Side-chain replacements in a minibinder for lambda CII

The target was transcriptional activator II (CII) of Escherichia phage lambda, a protein that steers the phage toward lysogeny. Its site was a mostly helical surface of aliphatic and aromatic side chains, interspersed with charged ones.

Target sequence: MVRANKRNEALRIESALLNKIAMLGTEKTAEAVGVDKSQISRWKRDWIPKFSMLLAVLEWGVVDDDMARLARQVAAILTNKKRPAATERSEQIQMEF

The binder had 83 residues and met this surface with two helices.

Starting sequence: SKMIKILKDLIKDLKEILRLIDQMKALLRRTIRENPPGSPERIMAERILKELEEIEPDIKEALEGYQKLLKKKEKAEAEAANQ

Co-folded model of the target and the binder:
């Protein structure tokens, strides 16, 4: 097992969450009065990196497998990873024929 | 609009994350109840629960901020359509 360590996973999760927020800031027509840039800057310094590291640690199974599964579900939402149902269906068809 | 779609998706994701955090807290609280004070399992669960409880309000704040932004954007689009 090569070093997929907690820090690399946390950075991956953090980058994904920051990208979701950044997509809102690329719209020039937006009046973003409800969520301003100083509030987003605080989140980037505070809860986003903390939460990202916590998820990465929990994915490791430090508590138990049930907690790791829940943490992976959260990380999947943040990274837009979904089960490759279409890919699995194609592989099943090829294997059966 | 494109911004409204992106915003609705982010709100949906934050709501699901909060639901999963509730499940995480329930599991941690069960671990705390089932283990004696001072045991390694209980100490770990208490520490993680405290971190989740400190982070969760910030996630709720983000959700509420984006919900307010969505309502403002939807109102603005409705008013533009009436012209």
């Amino acid at each position: 097992m090569v070093r997929a360590n907690k820090r690399n996973e946390a950075l991956r999760i953090e980058s994904a969450l920051l990208n979701k927020i950044a997509m809102l800031g690329t719209e020039k027509t937006a009046e973003a009065v409800g969520v301003d840039k100083s509030q987003i800057s605080r989140w980037k310094r505070d809860w986003i990196p903390k939460f990202s590291m916590l998820l990465a640690v929990l994915e490791w199974g430090v508590v138990d497998d049930d907690m790791a599964r829940l943490a992976r579900q959260v990380a999947a939402i943040l990274t837009n990873k979904k089960r490759p149902a279409a890919t699995e269906r194609s592989e099943q068809i090829q294997m059966e024929f | 609009s494109k911004m409204i779609k992106i915003l609705k998706d982010l709100i949906k994701d934050l709501k699901e994350i909060l639901r999963l955090i509730d499940q995480m807290k329930a599991l941690l609280r069960r671990t705390i109840r089932e283990n004696p004070p001072g045991s390694p399992e209980r100490i770990m669960a208490e520490r993680i629960l405290k971190e989740l409880e400190e982070i969760e309000p910030d996630i709720k704040e983000a959700l509420e901020g984006y919900q307010k932004l969505l309502k403002k954007k939807e109102k603005a689009e409705a008013e533009a359509a009436n012209q």

All structures and binding outcomes here came from a predictive model, and none was measured in the laboratory. Each trial altered the working design, meaning the best one so far, and was compared with it.

Trial 1 put glutamine in place of Glu16, a first-helix residue lying against the target's Ile77. The ranking hardly moved, and glutamate stayed. Glutamine touched the same isoleucine, suggesting that this contact did not need a charge.

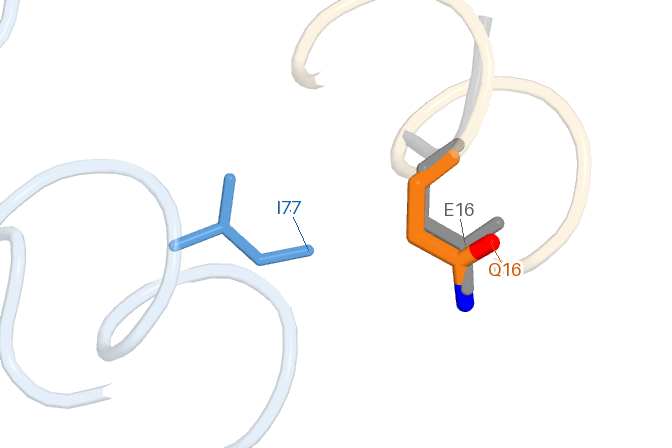
Glutamine in place of Glu16 beside target Ile77, with the old side chain gray, the new one orange and the target blue. These views use one predicted model apiece and draw its polar contacts as dashes; the text goes by what most predictions agree on, which may be fewer bonds.

Trial 2 combined glutamate in place of Lys2, which had no lasting target contact, with glycine in place of Asp58, which rested on target Trp47 from the second helix. The variant probably ranked worse and was set aside. Glu2 found no partner, Gly58 only grazed Trp47, and the binder shifted, its first helix losing contacts with target Leu24. Neither replacement could be blamed individually.

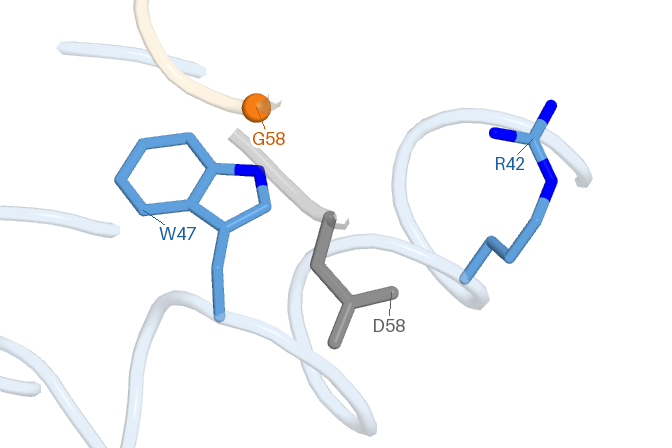
Glycine in place of Asp58, with target Arg42 and Trp47.

Trial 3 tried phenylalanine in place of Leu10, which touched target Lys20 from the first helix. Predicted affinity increased, and Phe10 entered the working design. The ring kept Lys20 and also reached the target's Leu17, Ile21 and Leu24. It likely filled a hydrophobic patch that leucine had been too small to cover.

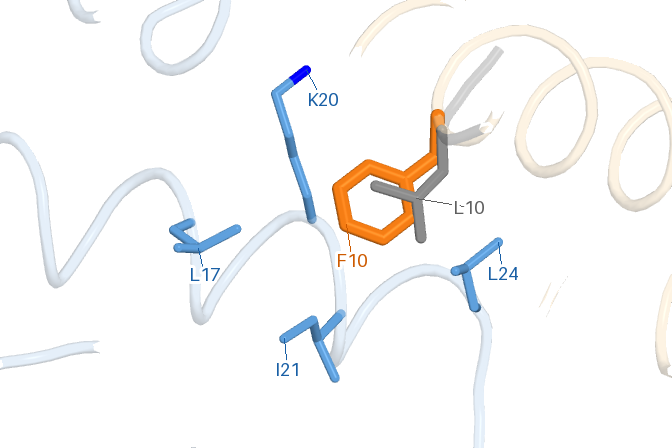
Phenylalanine in place of Leu10, with target Leu17, Lys20, Ile21 and Leu24.

Trial 4 put aspartate in place of Ile6, glycine in place of Asp58 and valine in place of Lys72. The old residues touched target Leu24, Trp47 and Val33, respectively. A slight predicted gain followed, and all three were carried forward. Asp6 scarcely reached Leu24, Val72 stayed on Val33, and the Gly58 backbone formed a hydrogen bond with Trp47. That bond may have helped, but the same glycine had been part of a probable loss, and no replacement was isolated.

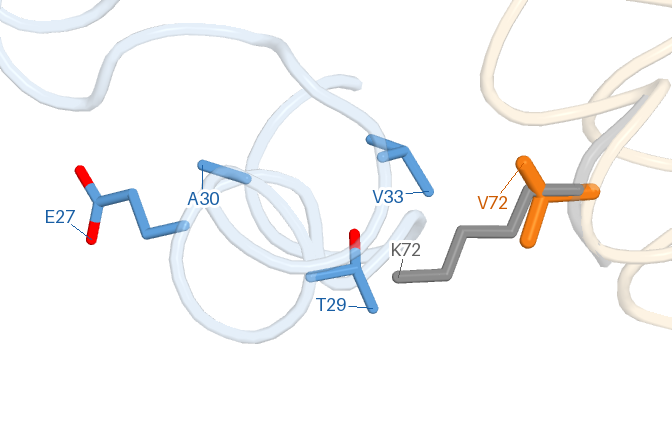
Valine in place of Lys72, with target Thr29, Ala30 and Val33.

Trial 5 altered the second helix, with valine in place of Ile59, methionine in place of Ala62 and alanine in place of Leu69. On the target, Ile59 had touched Trp47 and Phe51, Ala62 had met Trp43, and Leu69 had covered Val33. Predicted binding was about level, so none was kept. Methionine spread across target Ile21, Trp43 and Trp47, while valine lost Phe51 and alanine only brushed Val33. Added and lost packing may have cancelled.

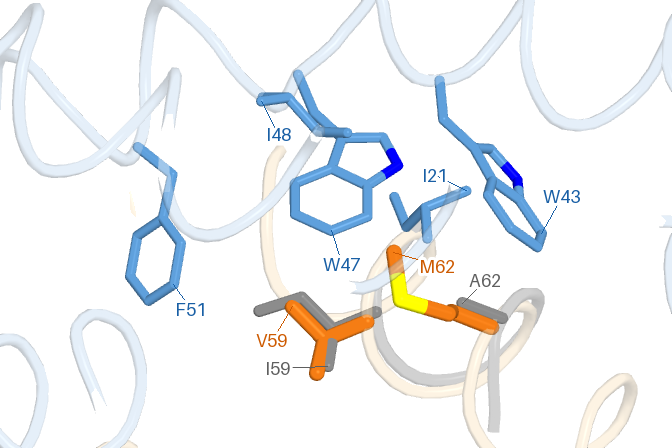
Methionine in place of Ala62 and valine in place of Ile59, with target Ile21, Trp43, Trp47 and Phe51.

Trial 6 placed phenylalanine in the second helix in place of Gly65, which had been just within reach of target Val35. The variant ranked about the same and was not adopted. The ring settled against target Ala30, Val35, Ile40 and Trp43, but the binder's Glu61 and Tyr66 lost polar contacts, possibly offsetting the new packing.

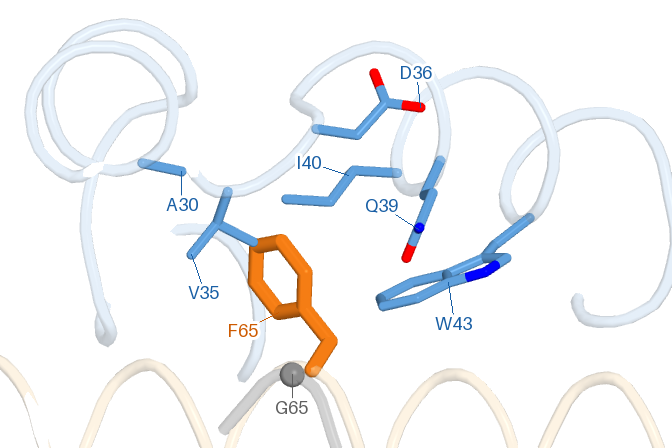
Phenylalanine in place of Gly65, with target Ala30, Val35, Ile40 and Trp43.

Trial 7 brought tryptophan in place of Met3, tyrosine in place of Asp13 and methionine in place of Ile48. Met3 had touched target Leu24, Asp13 had met target Ile77 and formed a salt bridge with Lys20, and Ile48 had lain on target Leu54 and Leu58. This design was predicted to bind more weakly and was dropped. Both new aromatics hydrogen-bonded to the target backbone, and methionine kept isoleucine's partners. Losing the salt bridge may have cost something, though the three effects could not be separated.

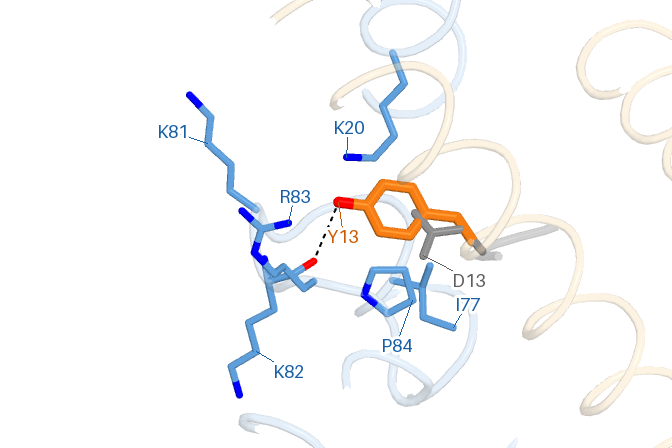
Tyrosine in place of Asp13, with target Lys20, Ile77, Lys82, Arg83 and Pro84.

Trial 8 used glycine in place of Lys12, leucine in place of Gln23 and methionine in place of Glu61. Lys12 had no regular partner, Gln23 touched target Leu70, and Glu61 made polar contacts with target Gln39, Arg42 and Trp43. Predicted affinity held steady, and the working design stood. Leucine added target Ile93 and Phe97, while methionine merely leaned on Gln39. Either the glutamate's bonds mattered little or the other changes compensated.

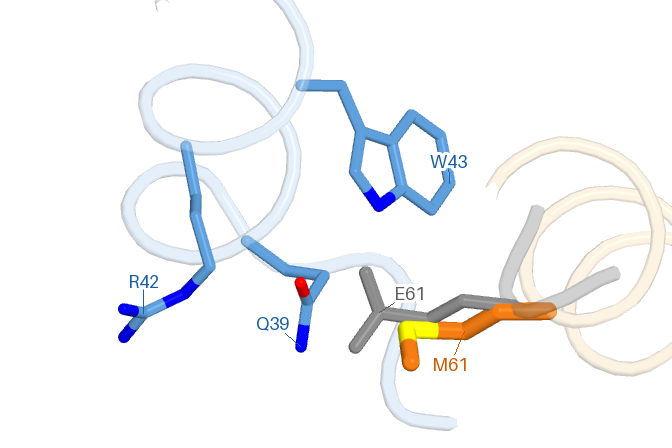
Methionine in place of Glu61, with target Gln39, Arg42 and Trp43.

Trial 9 paired phenylalanine in place of Tyr66 with glutamate in place of Ala78, which lay outside the interface. Tyr66 had touched target Leu24, Thr26 and Trp43, with a hydrogen bond to Thr26. The pair ranked worse and was discarded. Phenylalanine kept Leu24 and Trp43 and gained other neighbours, while Glu78 made no stable contact. The missing hydroxyl was a tempting explanation, but its bond had also vanished in trials 5, 6 and 8 without a predicted loss, leaving the cause unclear.

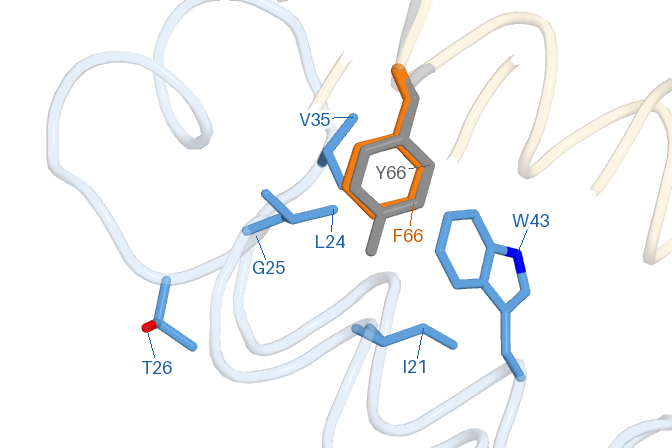
Phenylalanine in place of Tyr66, with target Leu24, Thr26, Val35 and Trp43.

Trial 10 put tyrosine in place of Met3, arginine in place of Leu27 and isoleucine in place of Met44. On the target, Met3 had touched Leu24, Leu27 had met Asp66 and Met67, and Met44 had covered Val62 and Val63. By the model, the variant was less likely to bind, and it was not kept. Arginine formed salt bridges with target Asp64 and Asp66, and tyrosine bonded to the Leu24 backbone, but isoleucine hardly reached the valines. Thinner packing there may have hurt, as may an aromatic at binder position 3, a feature shared with trial 7.

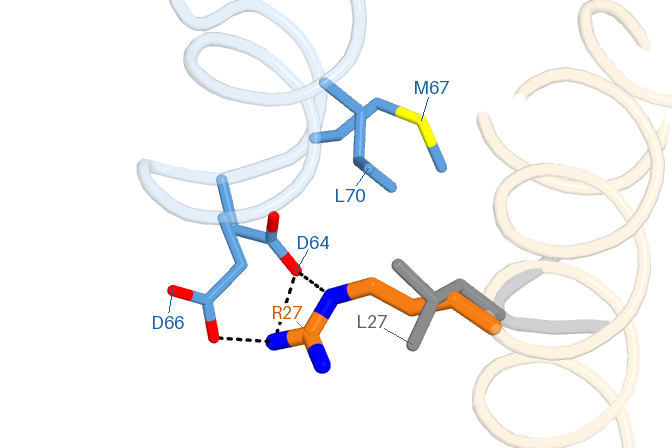
Arginine in place of Leu27, with target Asp64, Asp66 and Met67.

Trial 11 combined histidine in place of Leu20, leucine in place of Ile59 and serine in place of Tyr66. Their target partners had been Gln73 and Val74 for Leu20, Trp47 and Phe51 for Ile59, and Leu24, Thr26 and Trp43 for Tyr66. There was no clear predicted gain or loss, and nothing was carried forward. Histidine added a hydrogen bond to Gln73, leucine held both aromatics, and serine nearly lost touch with the target. A ring at binder position 66 thus seemed dispensable, at least in this combination.

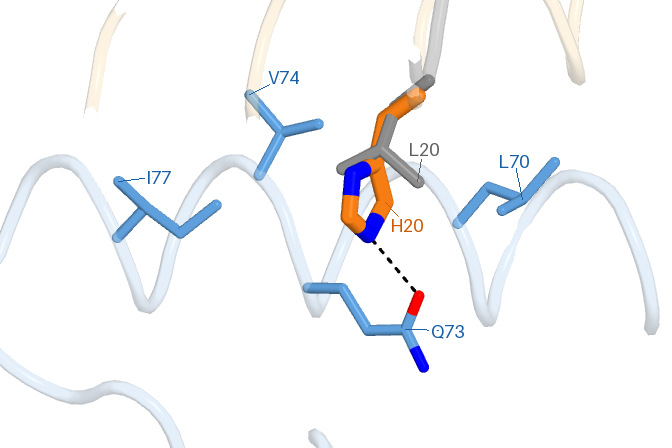
Histidine in place of Leu20, with target Gln73 and Val74.

Trial 12 tried isoleucine in place of Leu20, which touched target Gln73 and Val74, along with phenylalanine in place of Gly65, which grazed target Val35. The result was predicted to bind more tightly and became the working design. Isoleucine traded Gln73 for the more hydrophobic target Leu70. The ring covered the same patch as in trial 6, plus target Thr26 and Val33. Since phenylalanine alone had made little difference, isoleucine apparently contributed, perhaps by letting the ring seat more fully.

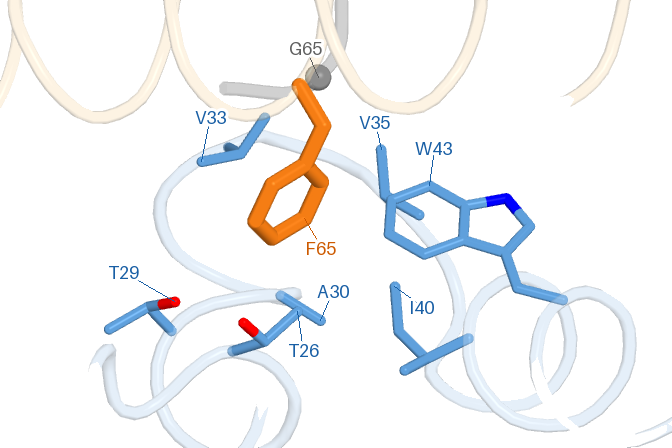
Phenylalanine in place of Gly65, with target Thr26, Ala30, Val33, Val35, Ile40 and Trp43.

Trial 13 put leucine back in place of Ile20, which lay on target Leu70 and Val74, and valine in place of Ile59, which lay on target Trp47 and Phe51. The ranking was essentially unchanged, and both isoleucines stayed. Leucine returned to Gln73, and valine again lost Phe51. This argued against crediting the previous gain to Ile20 alone, and the contacts did not resolve the matter.

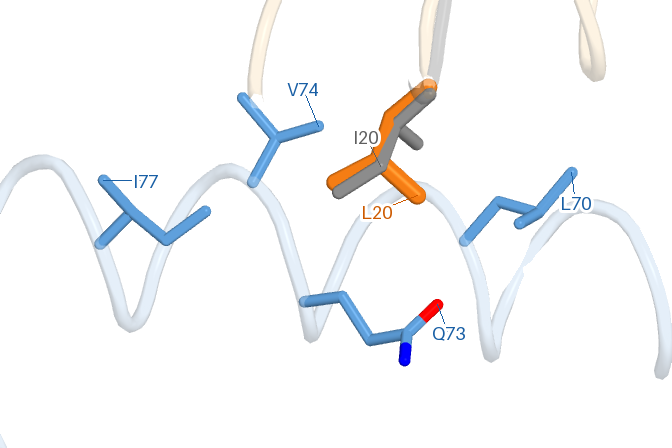
Leucine in place of Ile20, with target Leu70, Gln73 and Val74.

Trial 14 used alanine in place of Gly58, whose backbone bonded to target Trp47, and valine in place of Leu69, which touched target Thr29 and Val33. Predicted affinity stayed much the same, and neither was adopted. Alanine rested against Trp47 without the hydrogen bond, and valine kept both partners, suggesting that these positions tolerated modest changes in size.

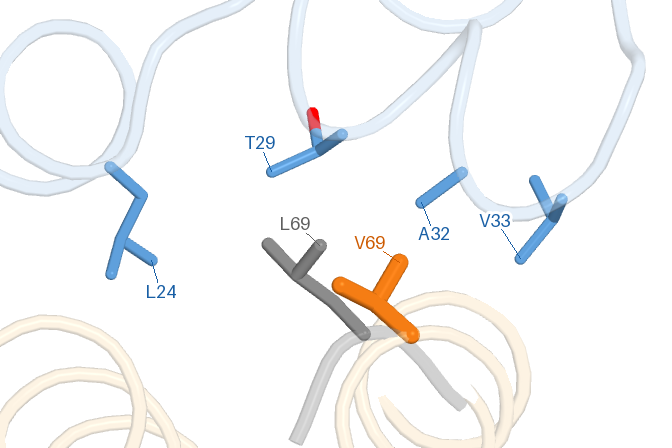
Valine in place of Leu69, with target Thr29 and Val33.

The best design overall came from trial 12 and ranked far better than the start. It carried Asp6, Phe10, Ile20, Gly58, Phe65 and Val72.

Final sequence: SKMIKDLKDFIKDLKEILRIIDQMKALLRRTIRENPPGSPERIMAERILKELEEIEPGIKEALEFYQKLLKVKEKAEAEAANQ

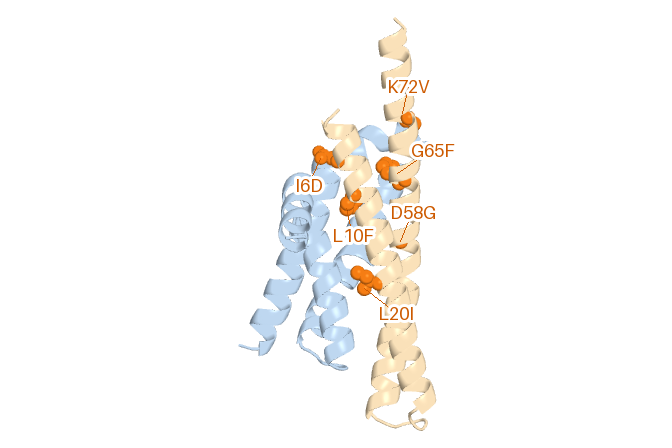
The final complex, with the target pale blue, the binder pale orange and side chains that differ from the start as orange spheres.

The predictions favored broad hydrophobic coverage from both binder helices. On the first, the clearest preference was for phenylalanine at position 10, against target Leu17, Lys20 and Leu24. Nonpolar side chains at binder positions 17, 20, 24 and 27 covered the target from Met67 to Leu78, although 17 and 24 were never varied. On the second helix, Ile55 and Ile59 lay against target Trp47 and Phe51, glycine or alanine suited position 58, and Phe65 filled the patch around target Val35 and Trp43, giving a predicted gain when it arrived with Ile20.

The predictions disfavored combinations containing an aromatic at binder position 3, tyrosine at 13, arginine at 27 with isoleucine at 44, or phenylalanine at 66 with glutamate at 78, though none of these replacements was tested alone. Extra hydrogen bonds and salt bridges did not reliably improve the ranking. The clearer predicted gains came with nonpolar side chains that reached uncovered hydrophobic surface while the surrounding packing largely held.